The target was the GerMN domain-containing protein from Treponema saccharophilum.

Target sequence: MVLKMLDVRKIAGAFFAASLALALSGCSGGSEYTMLFPEIGVGDKKEIIRKEKRRLPKEPSQGVIAMFVEELVLGPQTPRLRPLFSRGTHVEFCFMGGNDLYVDISRDALFELSDAVDIQGGISLFEENIRKNFKNIENIVLFIDGRVVNE

Starting binder sequence: QELSREQPRRIFRRVFGGAPNSEARFEKLQEEIERLKEKRARGESSEDEDAELELLEAILEARKESRAARAARQERRERRLRRRR

Structure prediction before any mutation:
């Protein structure tokens, strides 16, 4: 069997349907998600991954997955936790194509501002966060500055 | 077997490759969208090219939404800072 991948037709067609499904829910209470961020370490101690509960609206205008990704890239609200990527990193685009998630983040992620931010660790933890909170996502395609980084 | 004609990753590399910054990349995106629209209007586009066009339009729309969300967050932050003065 040669590569069984979603073709471009399926990606484009499914994108619209996912957006419509999210628009149907009207509850104002929000939903709770678990985000994973590294804890700021002391000296040479290995970083520990900590959970941060985050409540997000059920029907944000951009869709819940896109809002989750925006908040994840912006970083933790807990002072002891560190972001996944360098300060100033933001989402350039985020959308679902079929069951695949496509995210581009800004080039700020390529600038390691301190030994406390590891780009490979940030990429891995980004994927782990998505998979923990959204079980229906099959593939995650992450770009930094328009270049795929998780091949 | 139905061959994958072009994987989404290869499409991104082709359309975005060589651009020096985000704005230049999205100018190339817009140029490619227009090229494919013209090809479709002439009845010369393939099924894969029509799907590529839909994908590129989705990327453009997603980028607009992300930029609008960032601008809205920044505007709210600036208003709060002014009130505290």

All structures and outcomes here were computed predictions, not measurements.

## Variant 1

The binder mutations Arg5Trp, Ala51Tyr and Ala62Phe sharply reduced predicted binding relative to the starting design. Of the original residues, only Ala62 in helix 3 had made steady contact, resting against target Phe93 and Phe95. The variant could not be placed reliably on the target. A large ring may not have fitted where a methyl group had sat, although Ala62Phe was not tested alone.

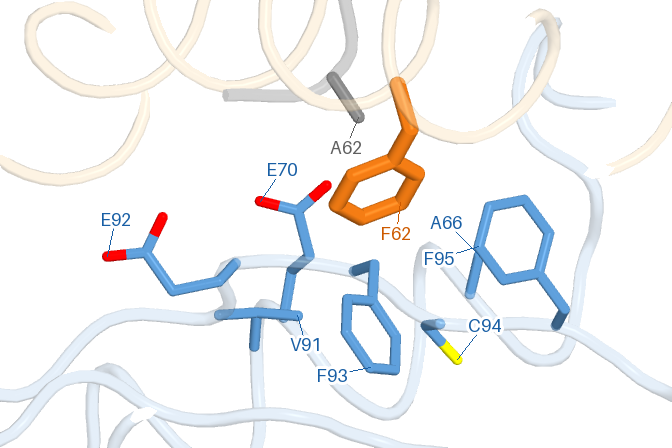
Ala62Phe near target Phe93 and Phe95, with the old side chain gray, the new one orange and target residues blue. These views use one predicted model apiece and draw its polar contacts as dashes; some don't hold up in repeat predictions, and the text doesn't count them.

## Variant 2

Ile59Met, in helix 3, improved predicted binding and was carried forward. Both side chains lay against target Phe93 and Phe95, so the gain involved no new partner. The unbranched, more flexible methionine may have adapted better to the two rings.

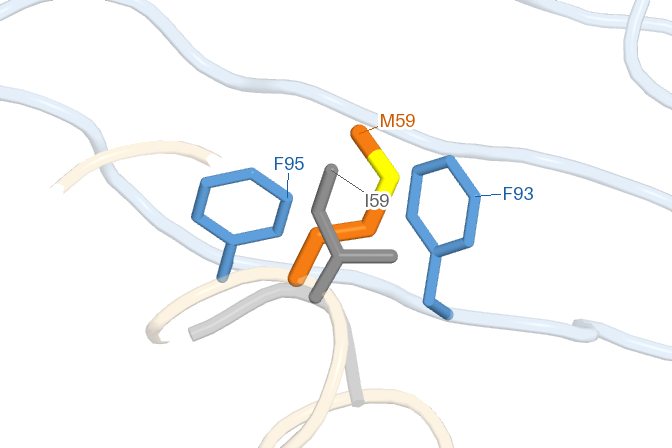
Ile59Met beside target Phe93 and Phe95.

## Variant 3

Ala58Gly underperformed the best design so far in silico and was discarded. Alanine in helix 3 had leaned on target Phe95, which glycine scarcely reached. Removing the methyl group probably cost both hydrophobic contact and helix stability.

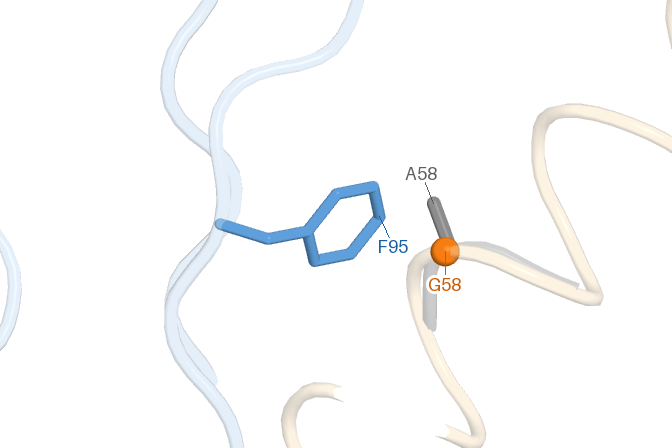
Ala58Gly beside target Phe95.

## Variant 4

Together, Arg5Trp, Phe16Leu and Glu78Arg reduced predicted binding. In helix 1, Trp5 gained a contact with target Asp100, and position 16 exchanged target Gly146 for Phe93 and Phe143. Position 78 had no steady partner before or after. Binder Phe12 also gained target Phe95, while binder Arg9 lost target Val148. These mixed changes did not clearly explain the decline.

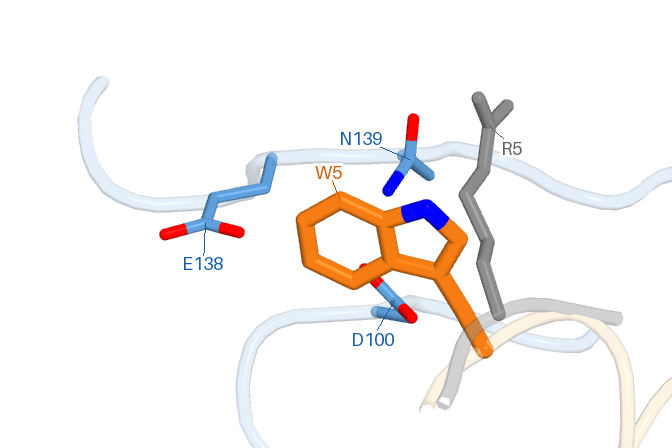
Arg5Trp near target Asp100, Glu138 and Asn139, with the old binder overlaid on the new pose.

## Variant 5

Predicted binding was greatly reduced with Arg5Lys, Arg63Lys and Ala69Ser. All three positions had previously made little or no contact. Now Lys5 met target Asn139, Lys63 formed a salt bridge with target Glu92, and Ser69 hydrogen-bonded to target Glu70. Binder Arg73 lost its contact with target Leu74, but this hardly accounted for so large a drop.

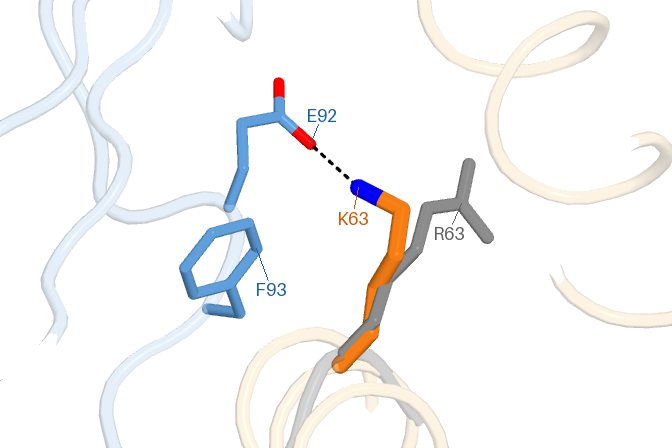
Arg63Lys beside target Glu92 and Phe93.

## Variant 6

Leu55Pro underperformed by a wide margin in silico. Leucine had packed against target Phe95 and Tyr102, whereas the variant gave no dependable model of the complex. Proline lacks a backbone amide hydrogen, so it probably disrupted helix 3 as well as removing a large hydrophobic contact.

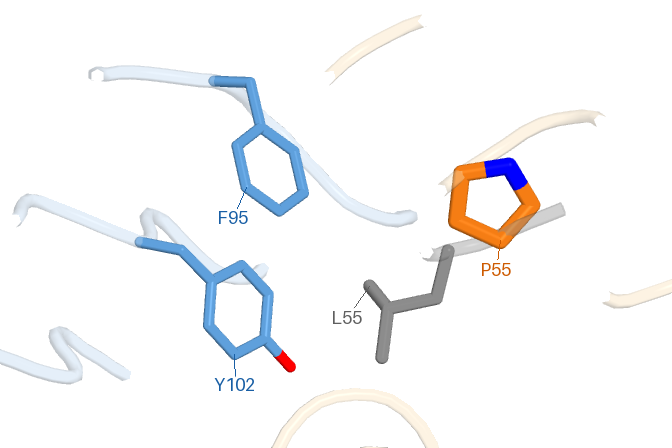
Leu55Pro near target Phe95 and Tyr102.

## Variant 7

Combining Ala58Thr, Glu65Leu and Ser66Pro strongly reduced predicted binding. Thr58 kept the contact with target Phe95, but positions 65 and 66 lost their faint contacts and the binder shifted. Despite some new contacts, binder Ser22, Arg70 and Arg73 lost interactions with target Glu92, His90 and Leu74, respectively, and binder Glu6 approached the like-charged target Glu151. A proline within helix 3 was again a plausible cause, though not an isolated one.

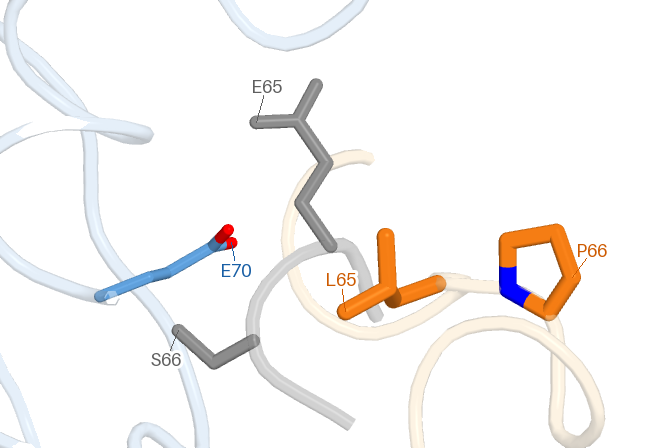
Ser66Pro and Glu65Leu near target Glu70, with the old binder overlaid on the new pose.

## Variant 8

Ser66Ala left predicted binding essentially unchanged and was not kept. Serine had only grazed target Glu70 and the stretch from Val91 to Cys94, while alanine settled against target Val91. The hydroxyl group therefore seemed dispensable.

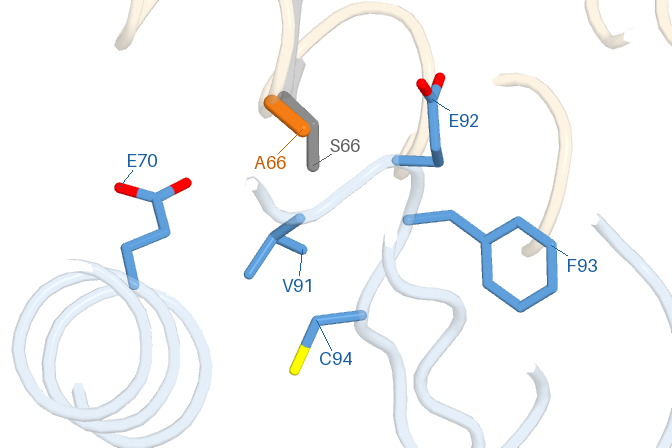
Ser66Ala near target Glu70 and Val91 through Cys94.

## Variant 9

With Arg9Phe in helix 1, predicted binding was reduced. Phenylalanine preserved the packing against target Val141 and Val148 but lost arginine's hydrogen bond to the backbone of target Asn150. The site appeared to suit a side chain combining a nonpolar stem with a polar tip.

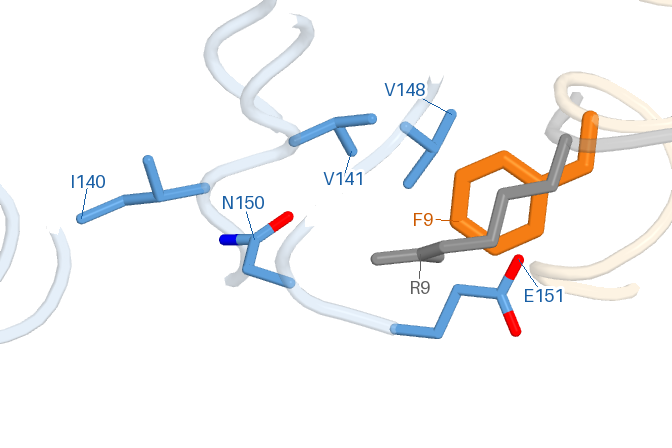
Arg9Phe near target Val141, Val148 and Asn150.

## Variant 10

Phe16Leu alone performed about as well in silico as the best design so far and was set aside. The contact with target Gly146 faded, while binder Arg5 gained a hydrogen bond to target Asn139 and binder Arg63 a salt bridge to target Glu92. An aromatic ring was apparently not essential here.

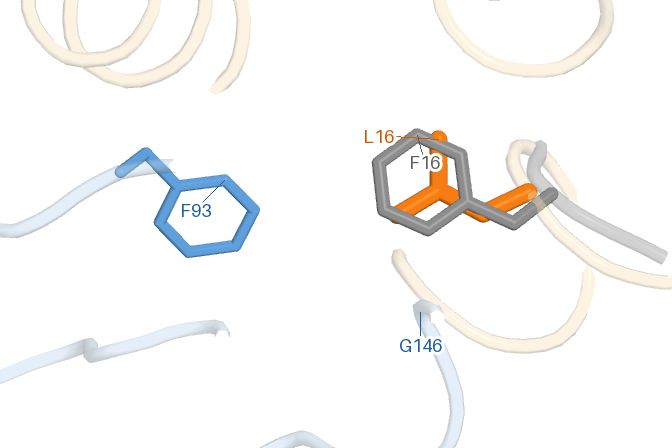
Phe16Leu near target Phe93 and Gly146.

## Variant 11

The variant carrying Arg9Asn, Ser66Tyr and Arg70Lys underperformed severely in silico. Arg9 and Arg70 had hydrogen-bonded to the target backbone at Asn150 and Val91, respectively, and no convincing bound arrangement emerged after mutation. The shorter replacements may have lost those bonds, or tyrosine may have crowded position 66.

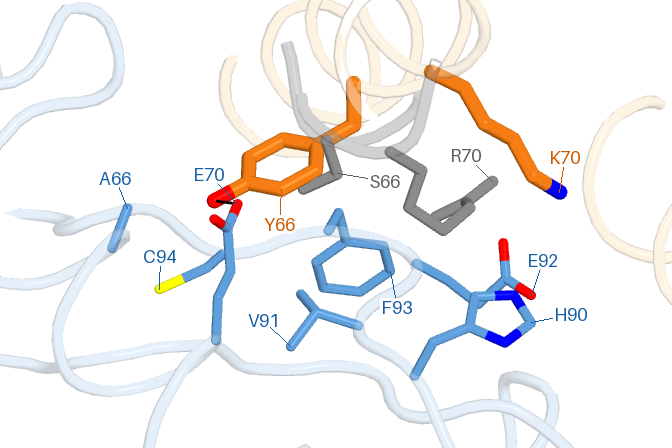
Ser66Tyr and Arg70Lys near target Glu70, His90 and Val91.

## Variant 12

Predicted binding was about the same with Ala68Glu, which was not retained. Neither residue at this helix 3 position had a steady target partner, which probably explained the tolerance. Binder Arg9 lost contact with target Val148 at no evident cost.

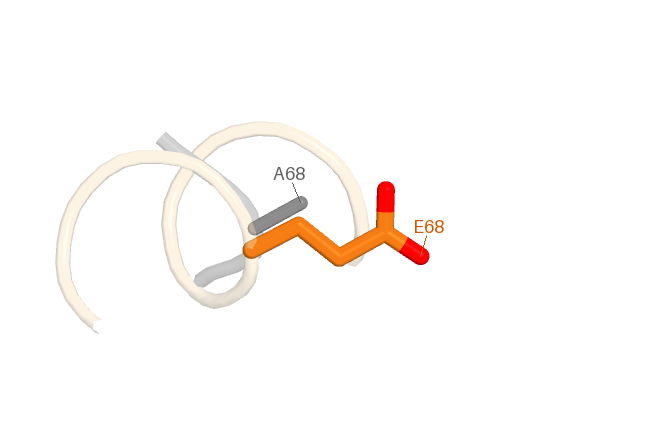
Ala68Glu, with no target residue close enough to be drawn.

## Variant 13

Arg5Trp, Ala58Gly and Arg63Met produced a large reduction in predicted binding. Trp5 gained contact with target Asn139, and Met63 lay against target Phe93, which arginine had only brushed. Gly58 again all but lost target Phe95. That mutation had been unfavorable alone, but the larger drop suggested that the others contributed.

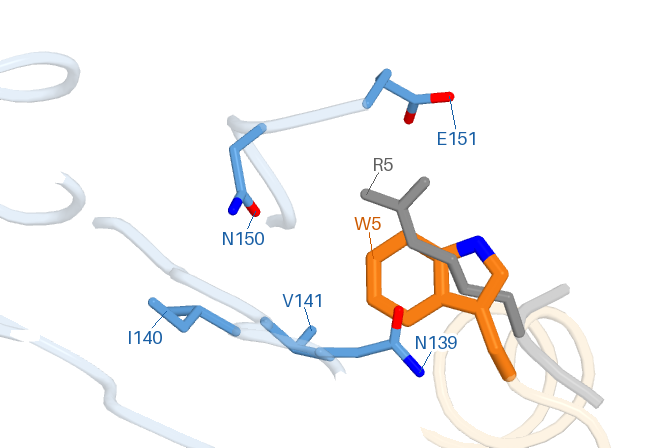
Arg5Trp near target Asn139, Val141 and Glu151.

## Variant 14

With Asn21Pro, Arg63Leu and Ala69Lys, the binder greatly underperformed in silico. Asn21, in a loop, had lightly touched target Arg107. In helix 3, Arg63 had skimmed target Glu92 and Phe93, and Ala69 target Gln62. The variant's placement was uncertain, and such marginal contacts did not explain why.

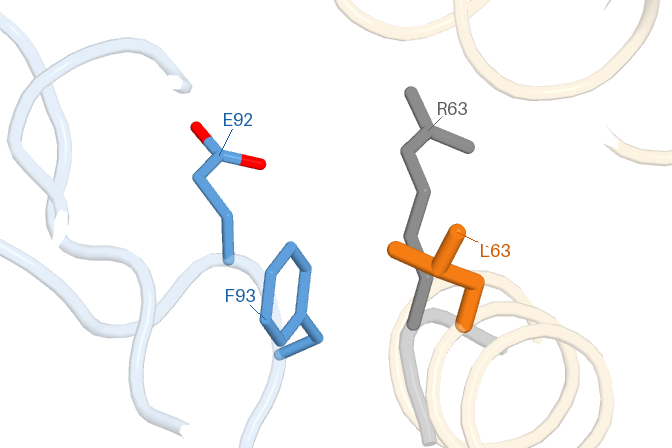
Arg63Leu near target Glu92 and Phe93.

## Variant 15

Arg9Gln, Phe12Met and Ala62Val steeply reduced predicted binding. All three original residues had been engaged: Arg9 with target Val141, Val148 and Asn150, Phe12 with target Tyr102 and Phe143, and Ala62 with target Phe93 and Phe95. No reliable complex was obtained. As in variant 1, extra bulk at position 62 was a possible cause, but it could not be separated from the helix 1 changes.

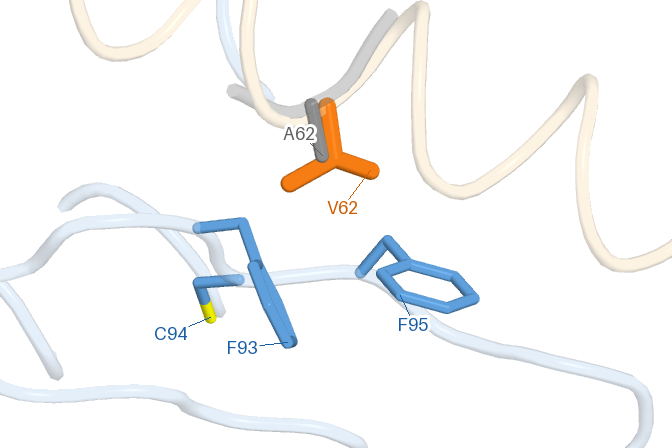
Ala62Val near target Phe93, Cys94 and Phe95, overlaid on the earlier pose.

## Variant 16

Predicted binding was also much reduced by Phe12Leu, Met59Tyr and Ser66Phe. Phe12 and Met59 had together covered target Phe93, Phe95, Tyr102 and Phe143, while Ser66 had made only light contacts. The new contacts could not be modelled with confidence. Loss of a ring in helix 1, crowding by two new rings in helix 3, or both may have been responsible.

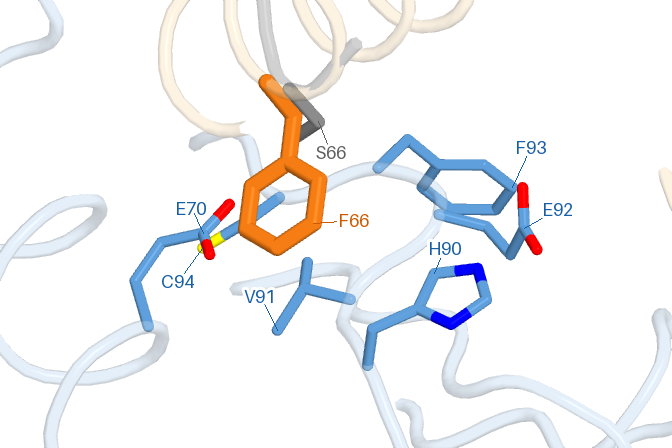
Ser66Phe near target Glu70 and His90 through Cys94, overlaid on the earlier pose.

## Variant 17

The combination of Pro8Lys, Phe16Leu and Ala69Ser outperformed the best design so far in silico and was kept. Pro8 had rested on target Tyr102, whereas Lys8 hydrogen-bonded to it and formed a salt bridge with target Asp100. Position 16 moved from target Gly146 to Phe143, and position 69 traded a glancing contact with target Gln62 for a hydrogen bond to target Glu70. Binder Arg5 and Arg73 gained salt bridges with target Glu151 and Glu71, respectively. Lysine plausibly suited both helix 1 and the nearby negative charge, but no variant isolated its contribution.

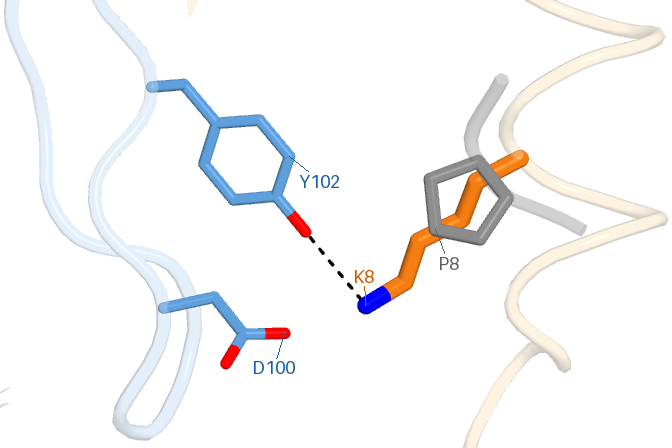
Pro8Lys beside target Asp100 and Tyr102.

## What the predictions favored

Variant 17 was the best design overall. Carrying Pro8Lys, Phe16Leu, Ile59Met and Ala69Ser, it far outperformed the starting design in silico, and its interface was confidently predicted.

Final binder sequence: QELSREQKRRIFRRVLGGAPNSEARFEKLQEEIERLKEKRARGESSEDEDAELELLEAMLEARKESRASRAARQERRERRLRRRR

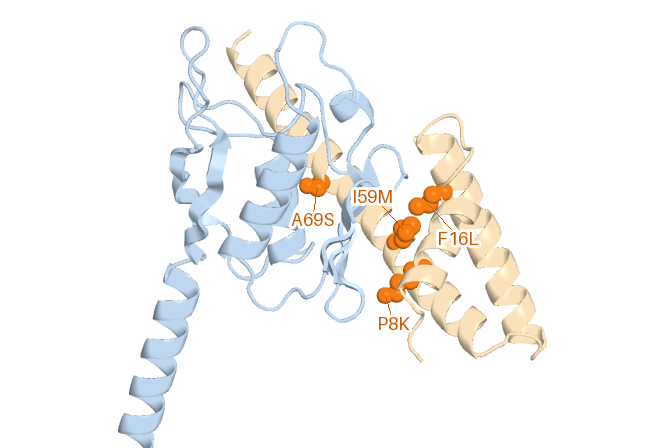
The final complex, with the target pale blue, the binder pale orange and side chains that differ from the start as orange spheres.

The predictions favored a binder that covered the target's aromatic patch of Phe93, Phe95, Tyr102 and Phe143 with nonpolar side chains. Helix 1 supplied Phe12 and either leucine or phenylalanine at position 16. Helix 3 supplied Leu55, Ala58, Met59 and Ala62, with methionine preferred over isoleucine at position 59.

Around this patch, the favored design paired binder Arg5, Lys8, Arg9, Arg25 and Arg73 with acidic target residues. Binder Ser22, Ser69 and Arg70 added hydrogen bonds, and position 66 accepted a small serine or alanine.

The predictions argued against proline at binder position 55, glycine at 58 and phenylalanine at 9. Larger residues at 62 and proline or aromatic residues at 66 also looked unfavorable, although they were tested only in combinations. Additional contacts alone did not ensure improved predicted binding.